Biochemist: Which surface of the target does the binder cover? The target is a bacterial hemerythrin-like domain-containing protein, and its partner is a 93-residue minibinder.

Target sequence: MANINTYMTQHHRSCDHLLVEAEGPLAEGNWTAFSQAWSQFEAETLHHFDLEEDILFPAFEAQTGMTSGPTMVMRQEHAQVRSLFEQMQQAISEQATERAMGIVESTMLLIQQHNMKEEQILYPMSDAHLANSEEIVAQMDAKPNNAAS

Starting binder: SNKEELLENYKQILEFLKEMVKEFLDKDLGFIAEKLFDEVIKALEKGDKDDLDYAIKVLSIIEEMVKNQPPSPDRDFHIGIIKFMKKKLEELK

Computed backbone of the complex, before any changes:
């Protein structure tokens, strides 16, 4: 039985796997393989943010009335991750190894803390309080991956 | 019933929020907040009107402890969850 917490947490694990896959190529100095692995991680993560920003967070805000609360903080953290992605594009173009490694580390820490708030609090709150959680999951599952835009 | 399910969900959320707020505050305040969260969770086990009134008052104390910290996204997140919880407990009275 799919609910918001199960569906979205599984997607977090998929994104985590892609991030781990990028670590090896970077450590080896293989910029072609790193750029490809990082691009996959970036695309899937941006898709995850699109699901939340376009579907989940608006539903939560509308049904709870909280527009300057927890979902605003989550959107701010999404913006921080997007900023790290932009910095990584520059580090890749310059093949700046130490900077790229630092950005990987910052991204891992930020996402881990971000995901904990969602998995432990926001997703369970959504399942408890949104009237149509199965429909919301179906809408998210049907949304095409368009993270490049 | 629906009230029982909601209170059980709230207790689970409060257990996680307790750990997050405990780490957010310094060691001494974190210990105090932990005990206050335990009082809220205990009150929700029975969930009578007086229990919910007590839980709301204790959540307000925790909220003030968090508000007294420097501004940060984590501070605002914790306050938002506490306010949501207080609102929902008022509705259940």
């Amino acid at each position: 039985m799919a609910n918001i917490n199960t569906y979205m947490t599984q997607h977090h694990r998929s994104c985590d796997h892609l991030l781990v896959e990028a670590e090896g190529p970077l450590a080896e100095g293989n910029w072609t393989a790193f750029s490809q692995a990082w691009s996959q991680f970036e695309a899937e993560t941006l898709h995850h943010f699109d699901l939340e920003e376009d579907i989940l967070f608006p539903a939560f805000e509308a049904q709870t009335g909280m527009t300057s609360g927890p979902t605003m903080v989550m959107r701010q953290e999404h913006a921080q991750v997007r900023s790290l992605f932009e910095q990584m594009q520059q580090a890749i173009s310059e093949q700046a190894t130490e900077r790229a490694m630092g950005i990987v580390e910052s991204t891992m820490l930020l996402i881990q803390q971000h995901n904990m708030k969602e998995e432990q609090i926001l997703y369970p709150m959504s399942d408890a309080h949104l009237a149509n959680s199965e429909e919301i999951v179906a809408q998210m599952d049907a949304k095409p991956n368009n993270a490049a835009s | 019933s629906n009230k029982e399910e909601l209170l059980e969900n709230y207790k689970q959320i409060l257990e996680f929020l307790k750990e997050m707020v405990k780490e957010f505050l310094d060691k001494d305040l974190g210990f105090i907040a932990e005990k206050l969260f335990d009082e809220v969770i205990k009150a929700l086990e029975k969930g009578d009107k007086d229990d919910l009134d007590y839980a709301i008052k204790v959540l307000s104390i925790i909220e003030e402890m968090v508000k007294n910290q420097p501004p940060s996204p984590d501070r605002d997140f914790h306050i938002g969850i506490i306010k949501f919880m207080k609102k929902k407990l008022e509705e259940l009275k």

Structural biologist: A largely helical surface with an adjoining loop, where nonpolar side chains mix with polar and charged ones. The binder meets it with helices 1 and 4. Every structure and outcome here is a computed prediction, with no laboratory measurement behind it.

Biochemist: Each trial is compared with the incumbent, the best design so far. In binder helix 4, Gly80 grazes target Met66 and Pro70, while Phe84 rests against target Thr64, Met66, Met125 and His129. Would G80I+F84N be a gain or a loss for binding?

Structural biologist: A predicted loss. The binder sits differently, and neither new residue keeps a stable contact. Putting polar asparagine beside methionines may be costly, but the two mutations cannot be judged separately.

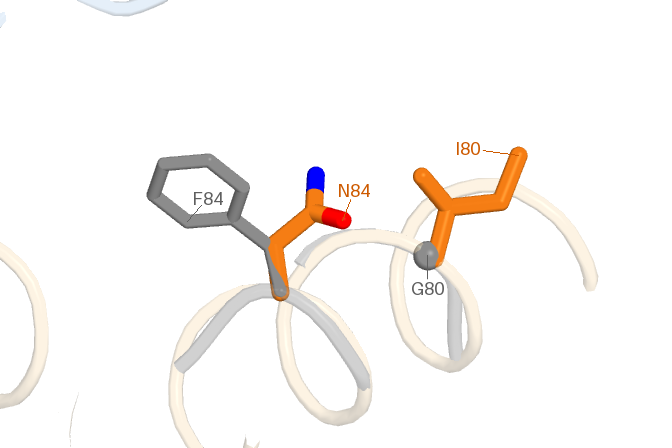
G80I+F84N, with the old binder laid onto the new pose, old side chains in gray, new ones in orange, and no target residue (otherwise blue) near enough to draw. Throughout, dashed lines are the polar contacts of just the one model drawn; a bond that most other predictions lack is treated as absent in the text.

Biochemist: Binder Phe77, also in helix 4, nestles among target Pro70, Val73, Met74, Lys117 and Ile121. Does F77E tend to improve or spoil binding?

Structural biologist: It is predicted to spoil it badly, leaving no reliable placement for the binder. A carboxylate probably pays heavily for giving up water in such a greasy pocket.

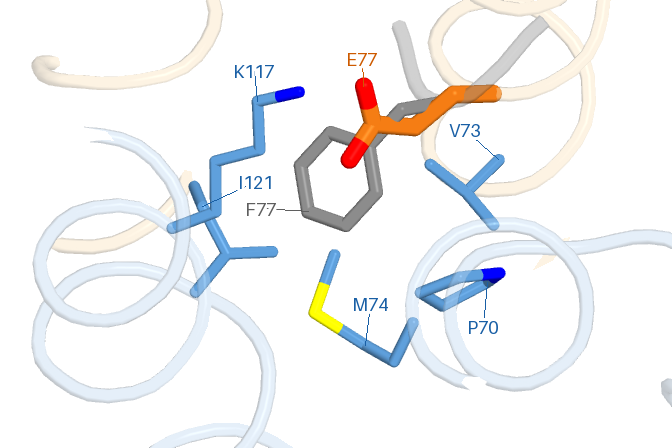
F77E with target Pro70, Val73, Met74, Lys117 and Ile121.

Biochemist: In binder helix 1, Leu17 leans on target Ile121. Where does L17Y stand relative to the incumbent?

Structural biologist: About level in the predictions, so it is not kept. Tyrosine still meets target Ile121, and binder Leu6 picks up target His129. There seems to be room for a ring, but little reward.

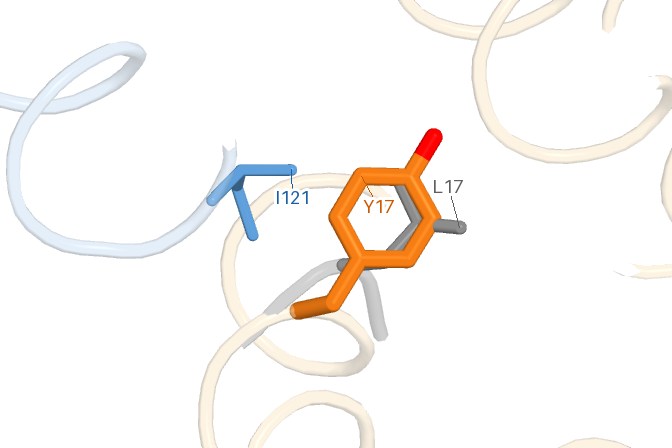
L17Y beside target Ile121.

Biochemist: Binder Lys42, in helix 2, has no lasting target contact, and binder Pro73, in helix 4, brushes target Val73 and Gln76. Does K42D+P73K raise affinity?

Structural biologist: No, predicted affinity falls sharply, and no convincing complex emerges. Position 73 is the likelier culprit, since it brings a new charge to the interface, but this trial does not isolate it.

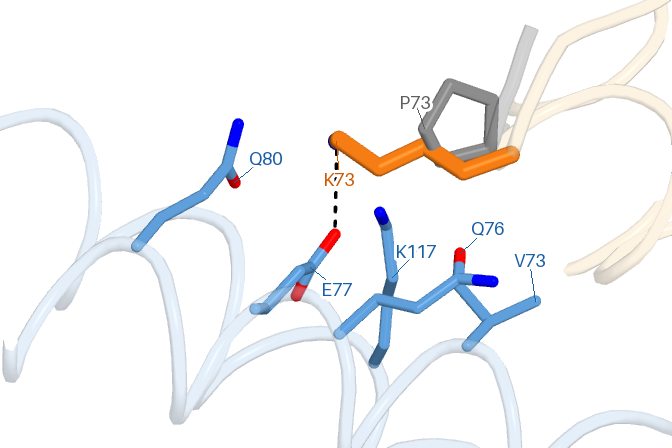
P73K with target Val73, Gln76, Glu77, Gln80 and Lys117.

Biochemist: Tyr10, in binder helix 1, lies against target His129. Would Y10S be a gain or a loss?

Structural biologist: A large predicted loss, with the binder's position now uncertain. Serine keeps a hydroxyl but lacks the ring and its reach, which suggests that those are what matter.

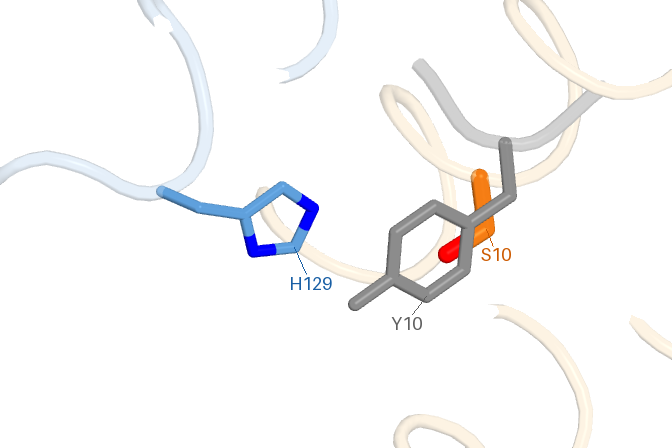
Y10S beside target His129.

Biochemist: Back to binder Phe77, in its pocket around target Met74 and Ile121. Does F77V improve or spoil binding?

Structural biologist: It severely spoils modelled binding, and the binder cannot be placed with confidence. Valine is nonpolar, but presumably too short to fill the space.

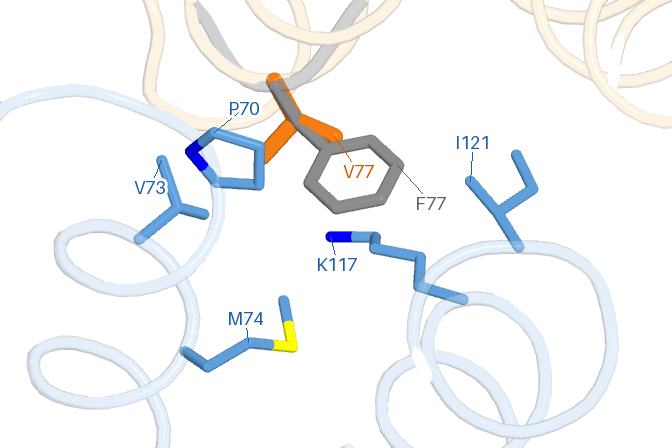
F77V laid onto the earlier design's pose, with target Pro70, Val73, Met74, Lys117 and Ile121.

Biochemist: And where does F77L, replacing the same ring in the same pocket, stand?

Structural biologist: Far behind the incumbent in the predictions, again without a dependable arrangement. Even leucine apparently cannot match the broad, flat surface of phenylalanine.

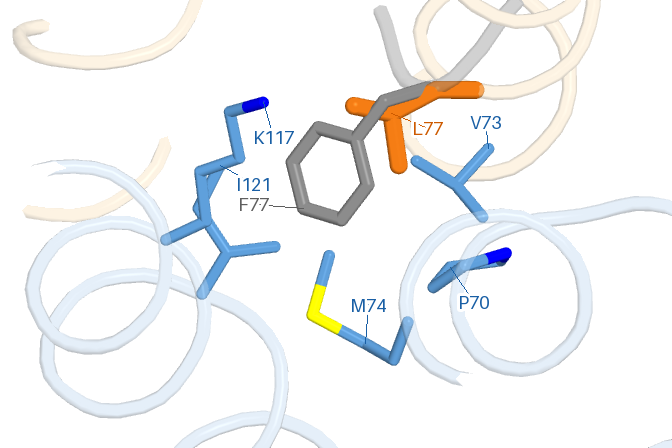
F77L with target Pro70, Val73, Met74, Lys117 and Ile121.

Biochemist: Lys88, late in binder helix 4, presses against target His129. Is K88S a gain-of-affinity mutation?

Structural biologist: Yes, predicted affinity improves, and this becomes the incumbent. Serine only skims target His129, so the contacts do not explain the gain.

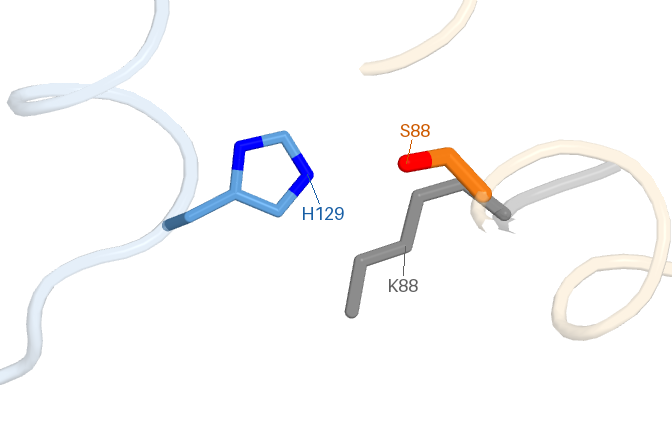
K88S beside target His129.

Biochemist: Asn9, in binder helix 1, now just reaches target Pro124 and Ala128, and binder Phe84 still covers target Thr64, Met66, Met125 and His129. Would N9Y+F84Y be a gain or a loss?

Structural biologist: A heavy loss, as computed. Binder Tyr9 rests on target Ala128, and binder Tyr84 keeps the old ring's partners while adding a hydrogen bond to target His129. However, binder Phe16 loses target Met116, and binder Met20 loses target Lys117. The added bulk may disturb how helix 1 sits, though either mutation could be responsible.

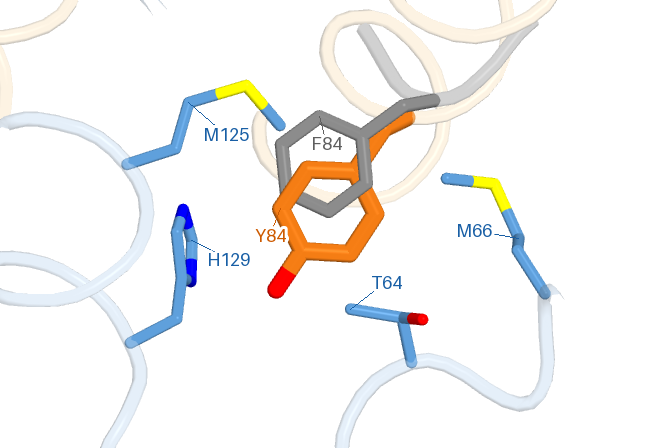
F84Y with target Thr64, Met66, Met125 and His129.

Biochemist: In the incumbent, binder Leu17 makes only glancing contact with target Ile121. Does L17A tend to help or hurt binding?

Structural biologist: It is expected to hurt, so leucine stays. Alanine makes similarly faint contact, which leaves the drop unexplained. Since tyrosine is tolerated, some bulk here may support neighbouring binder side chains.

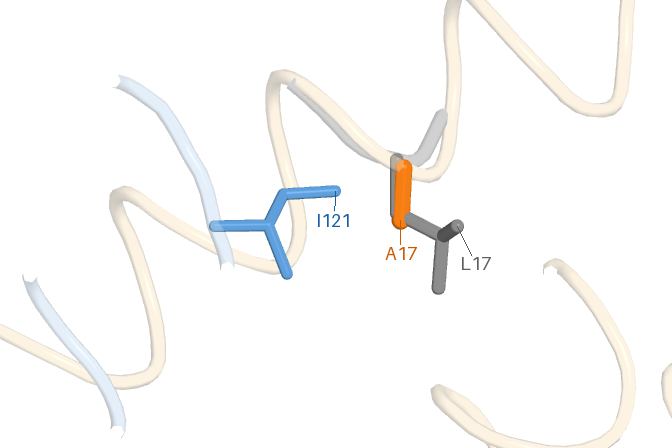
L17A beside target Ile121.

Biochemist: F84I replaces the binder ring lying across target Thr64, Met66, Met125 and His129. Where does that variant stand?

Structural biologist: Far ahead in predicted binding, and it is carried forward with K88S. Isoleucine gives up target His129, keeps the other partners and reaches target Phe60 and Pro70. Elsewhere, binder Asn9 hydrogen-bonds to the backbone of target Pro124, while binder Leu17 and Lys83 settle against target Ile121 and Met66, respectively. A compact, branched hydrophobe probably lets both helices seat better.

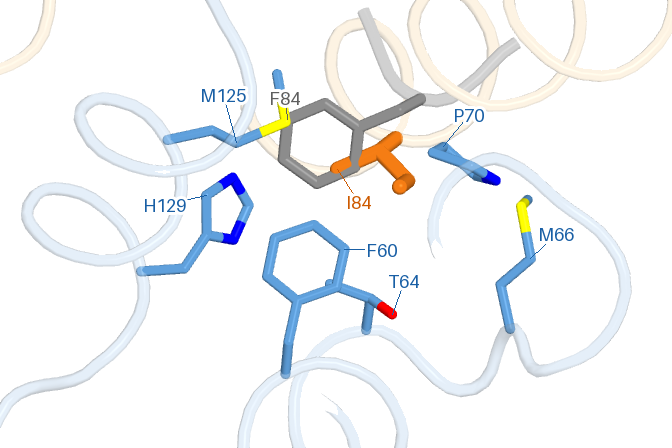
F84I with target Phe60, Thr64, Met66, Pro70, Met125 and His129.

Biochemist: Binder Phe77 still occupies its pocket, and binder Lys87, further along helix 4, hydrogen-bonds to the backbone of target Thr64. Does F77I+K87Y increase affinity?

Structural biologist: No, computed affinity drops steeply, with no trustworthy binding geometry. Losing the ring at 77 would fit the other trials there, but replacing the lysine may contribute too.

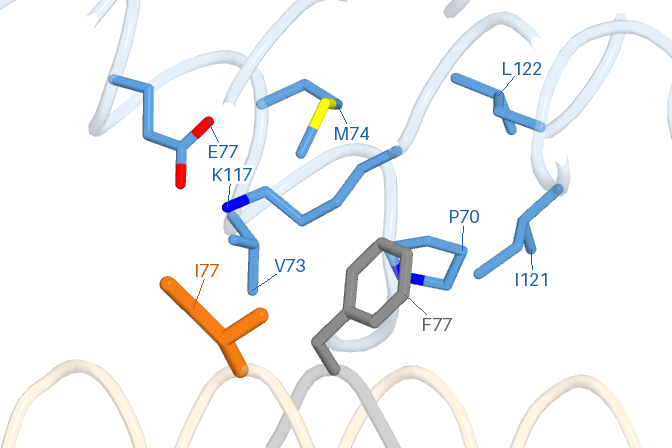
F77I with target Pro70, Val73, Met74, Glu77, Lys117, Ile121 and Leu122.

Biochemist: Ile81, midway along binder helix 4, touches target Pro70, Ile121 and Met125. Would I81T be a gain or a loss?

Structural biologist: Neither, by prediction, so isoleucine stays. Threonine retains target Ile121 and Met125 but not Pro70. Binder Tyr10 gains target Ala128 and loses a hydrogen bond to target His129, which binder Ser88 now bonds to instead. Binder Asp76 also meets target Met72. These exchanges may roughly cancel.

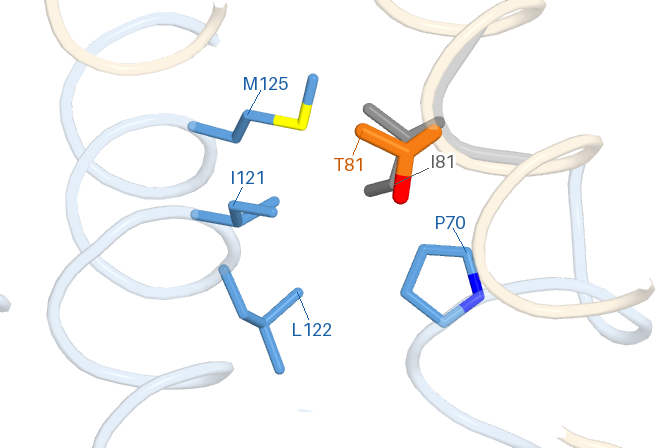
I81T with target Pro70, Ile121, Leu122 and Met125.

Biochemist: Binder Pro73 now sits against target Val73. Does P73L improve or spoil binding?

Structural biologist: It improves modelled binding and joins the incumbent. Leucine contacts both Val73 and Gln76 of the target. Binder Met20 also takes over target Met116 and Ile121 from binder Phe16. A longer nonpolar side chain plausibly covers this edge of the site better.

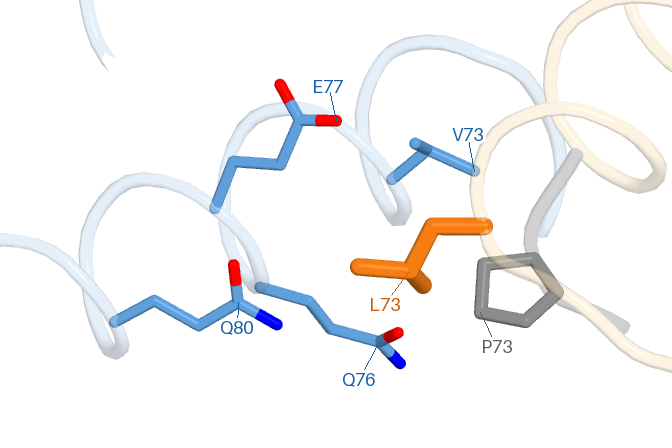
P73L with target Val73, Gln76, Glu77 and Gln80.

Biochemist: In binder helix 1, Leu6 touches target Ala128, and Phe16 touches target Gln120. Where does L6F+F16K stand against the incumbent?

Structural biologist: Ahead in the predictions, so both are kept. Binder Phe6 spans target Ala128 and His129, binder Lys16 stays against target Gln120, and binder Tyr10 gains target Met125. The ring may extend the packing while lysine suits a polar neighbour, but neither can be credited alone.

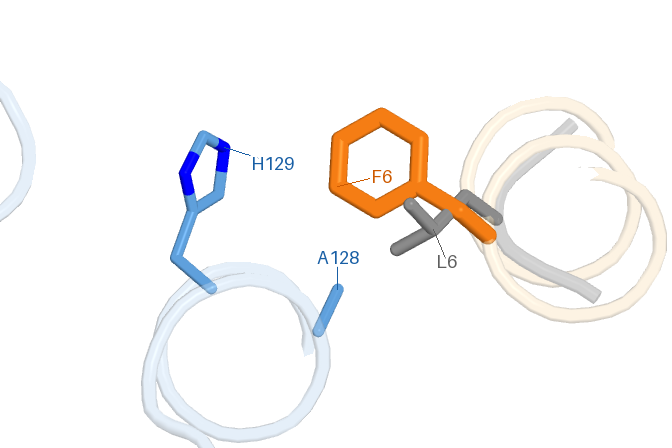
L6F with target Ala128 and His129.

Biochemist: Which design is best overall?

Structural biologist: The one carrying L6F+F16K+P73L+F84I+K88S. Its predicted binding is far better than the starting binder's, and its interface is modelled with confidence.

Final binder: SNKEEFLENYKQILEKLKEMVKEFLDKDLGFIAEKLFDEVIKALEKGDKDDLDYAIKVLSIIEEMVKNQPPSLDRDFHIGIIKIMKKSLEELK

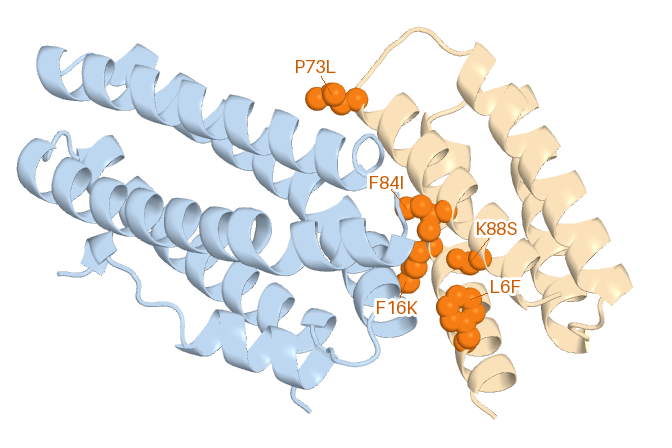
The whole final complex, with the target pale blue, the binder pale orange and side chains that differ from the start as orange spheres.

Biochemist: So what does this target want from a binder?

Structural biologist: The predictions favor a nonpolar face with carefully matched shapes. On binder helix 4, that means Phe77 in the pocket around target Met74 and Ile121, compact Ile84 against target Phe60, Met66 and Met125, and Leu73 at the edge. Position 81 accepts isoleucine or threonine, and serine is preferred to lysine at 88.

On binder helix 1, they favor Tyr10 against target His129, something larger than alanine at 17, and Phe6 with Lys16 as a pair. Binder Ile13 and Met20 add packing around target Ile121, binder Asp74 forms a salt bridge with target Lys117, and binder Lys87 bonds to the backbone of target Thr64, though no trial isolates their value.

Above all, the predictions argue against trading the rings at binder positions 77 and 10 for smaller side chains. More tentatively, since the evidence comes from paired mutations, they disfavor asparagine or tyrosine at 84 and lysine at 73.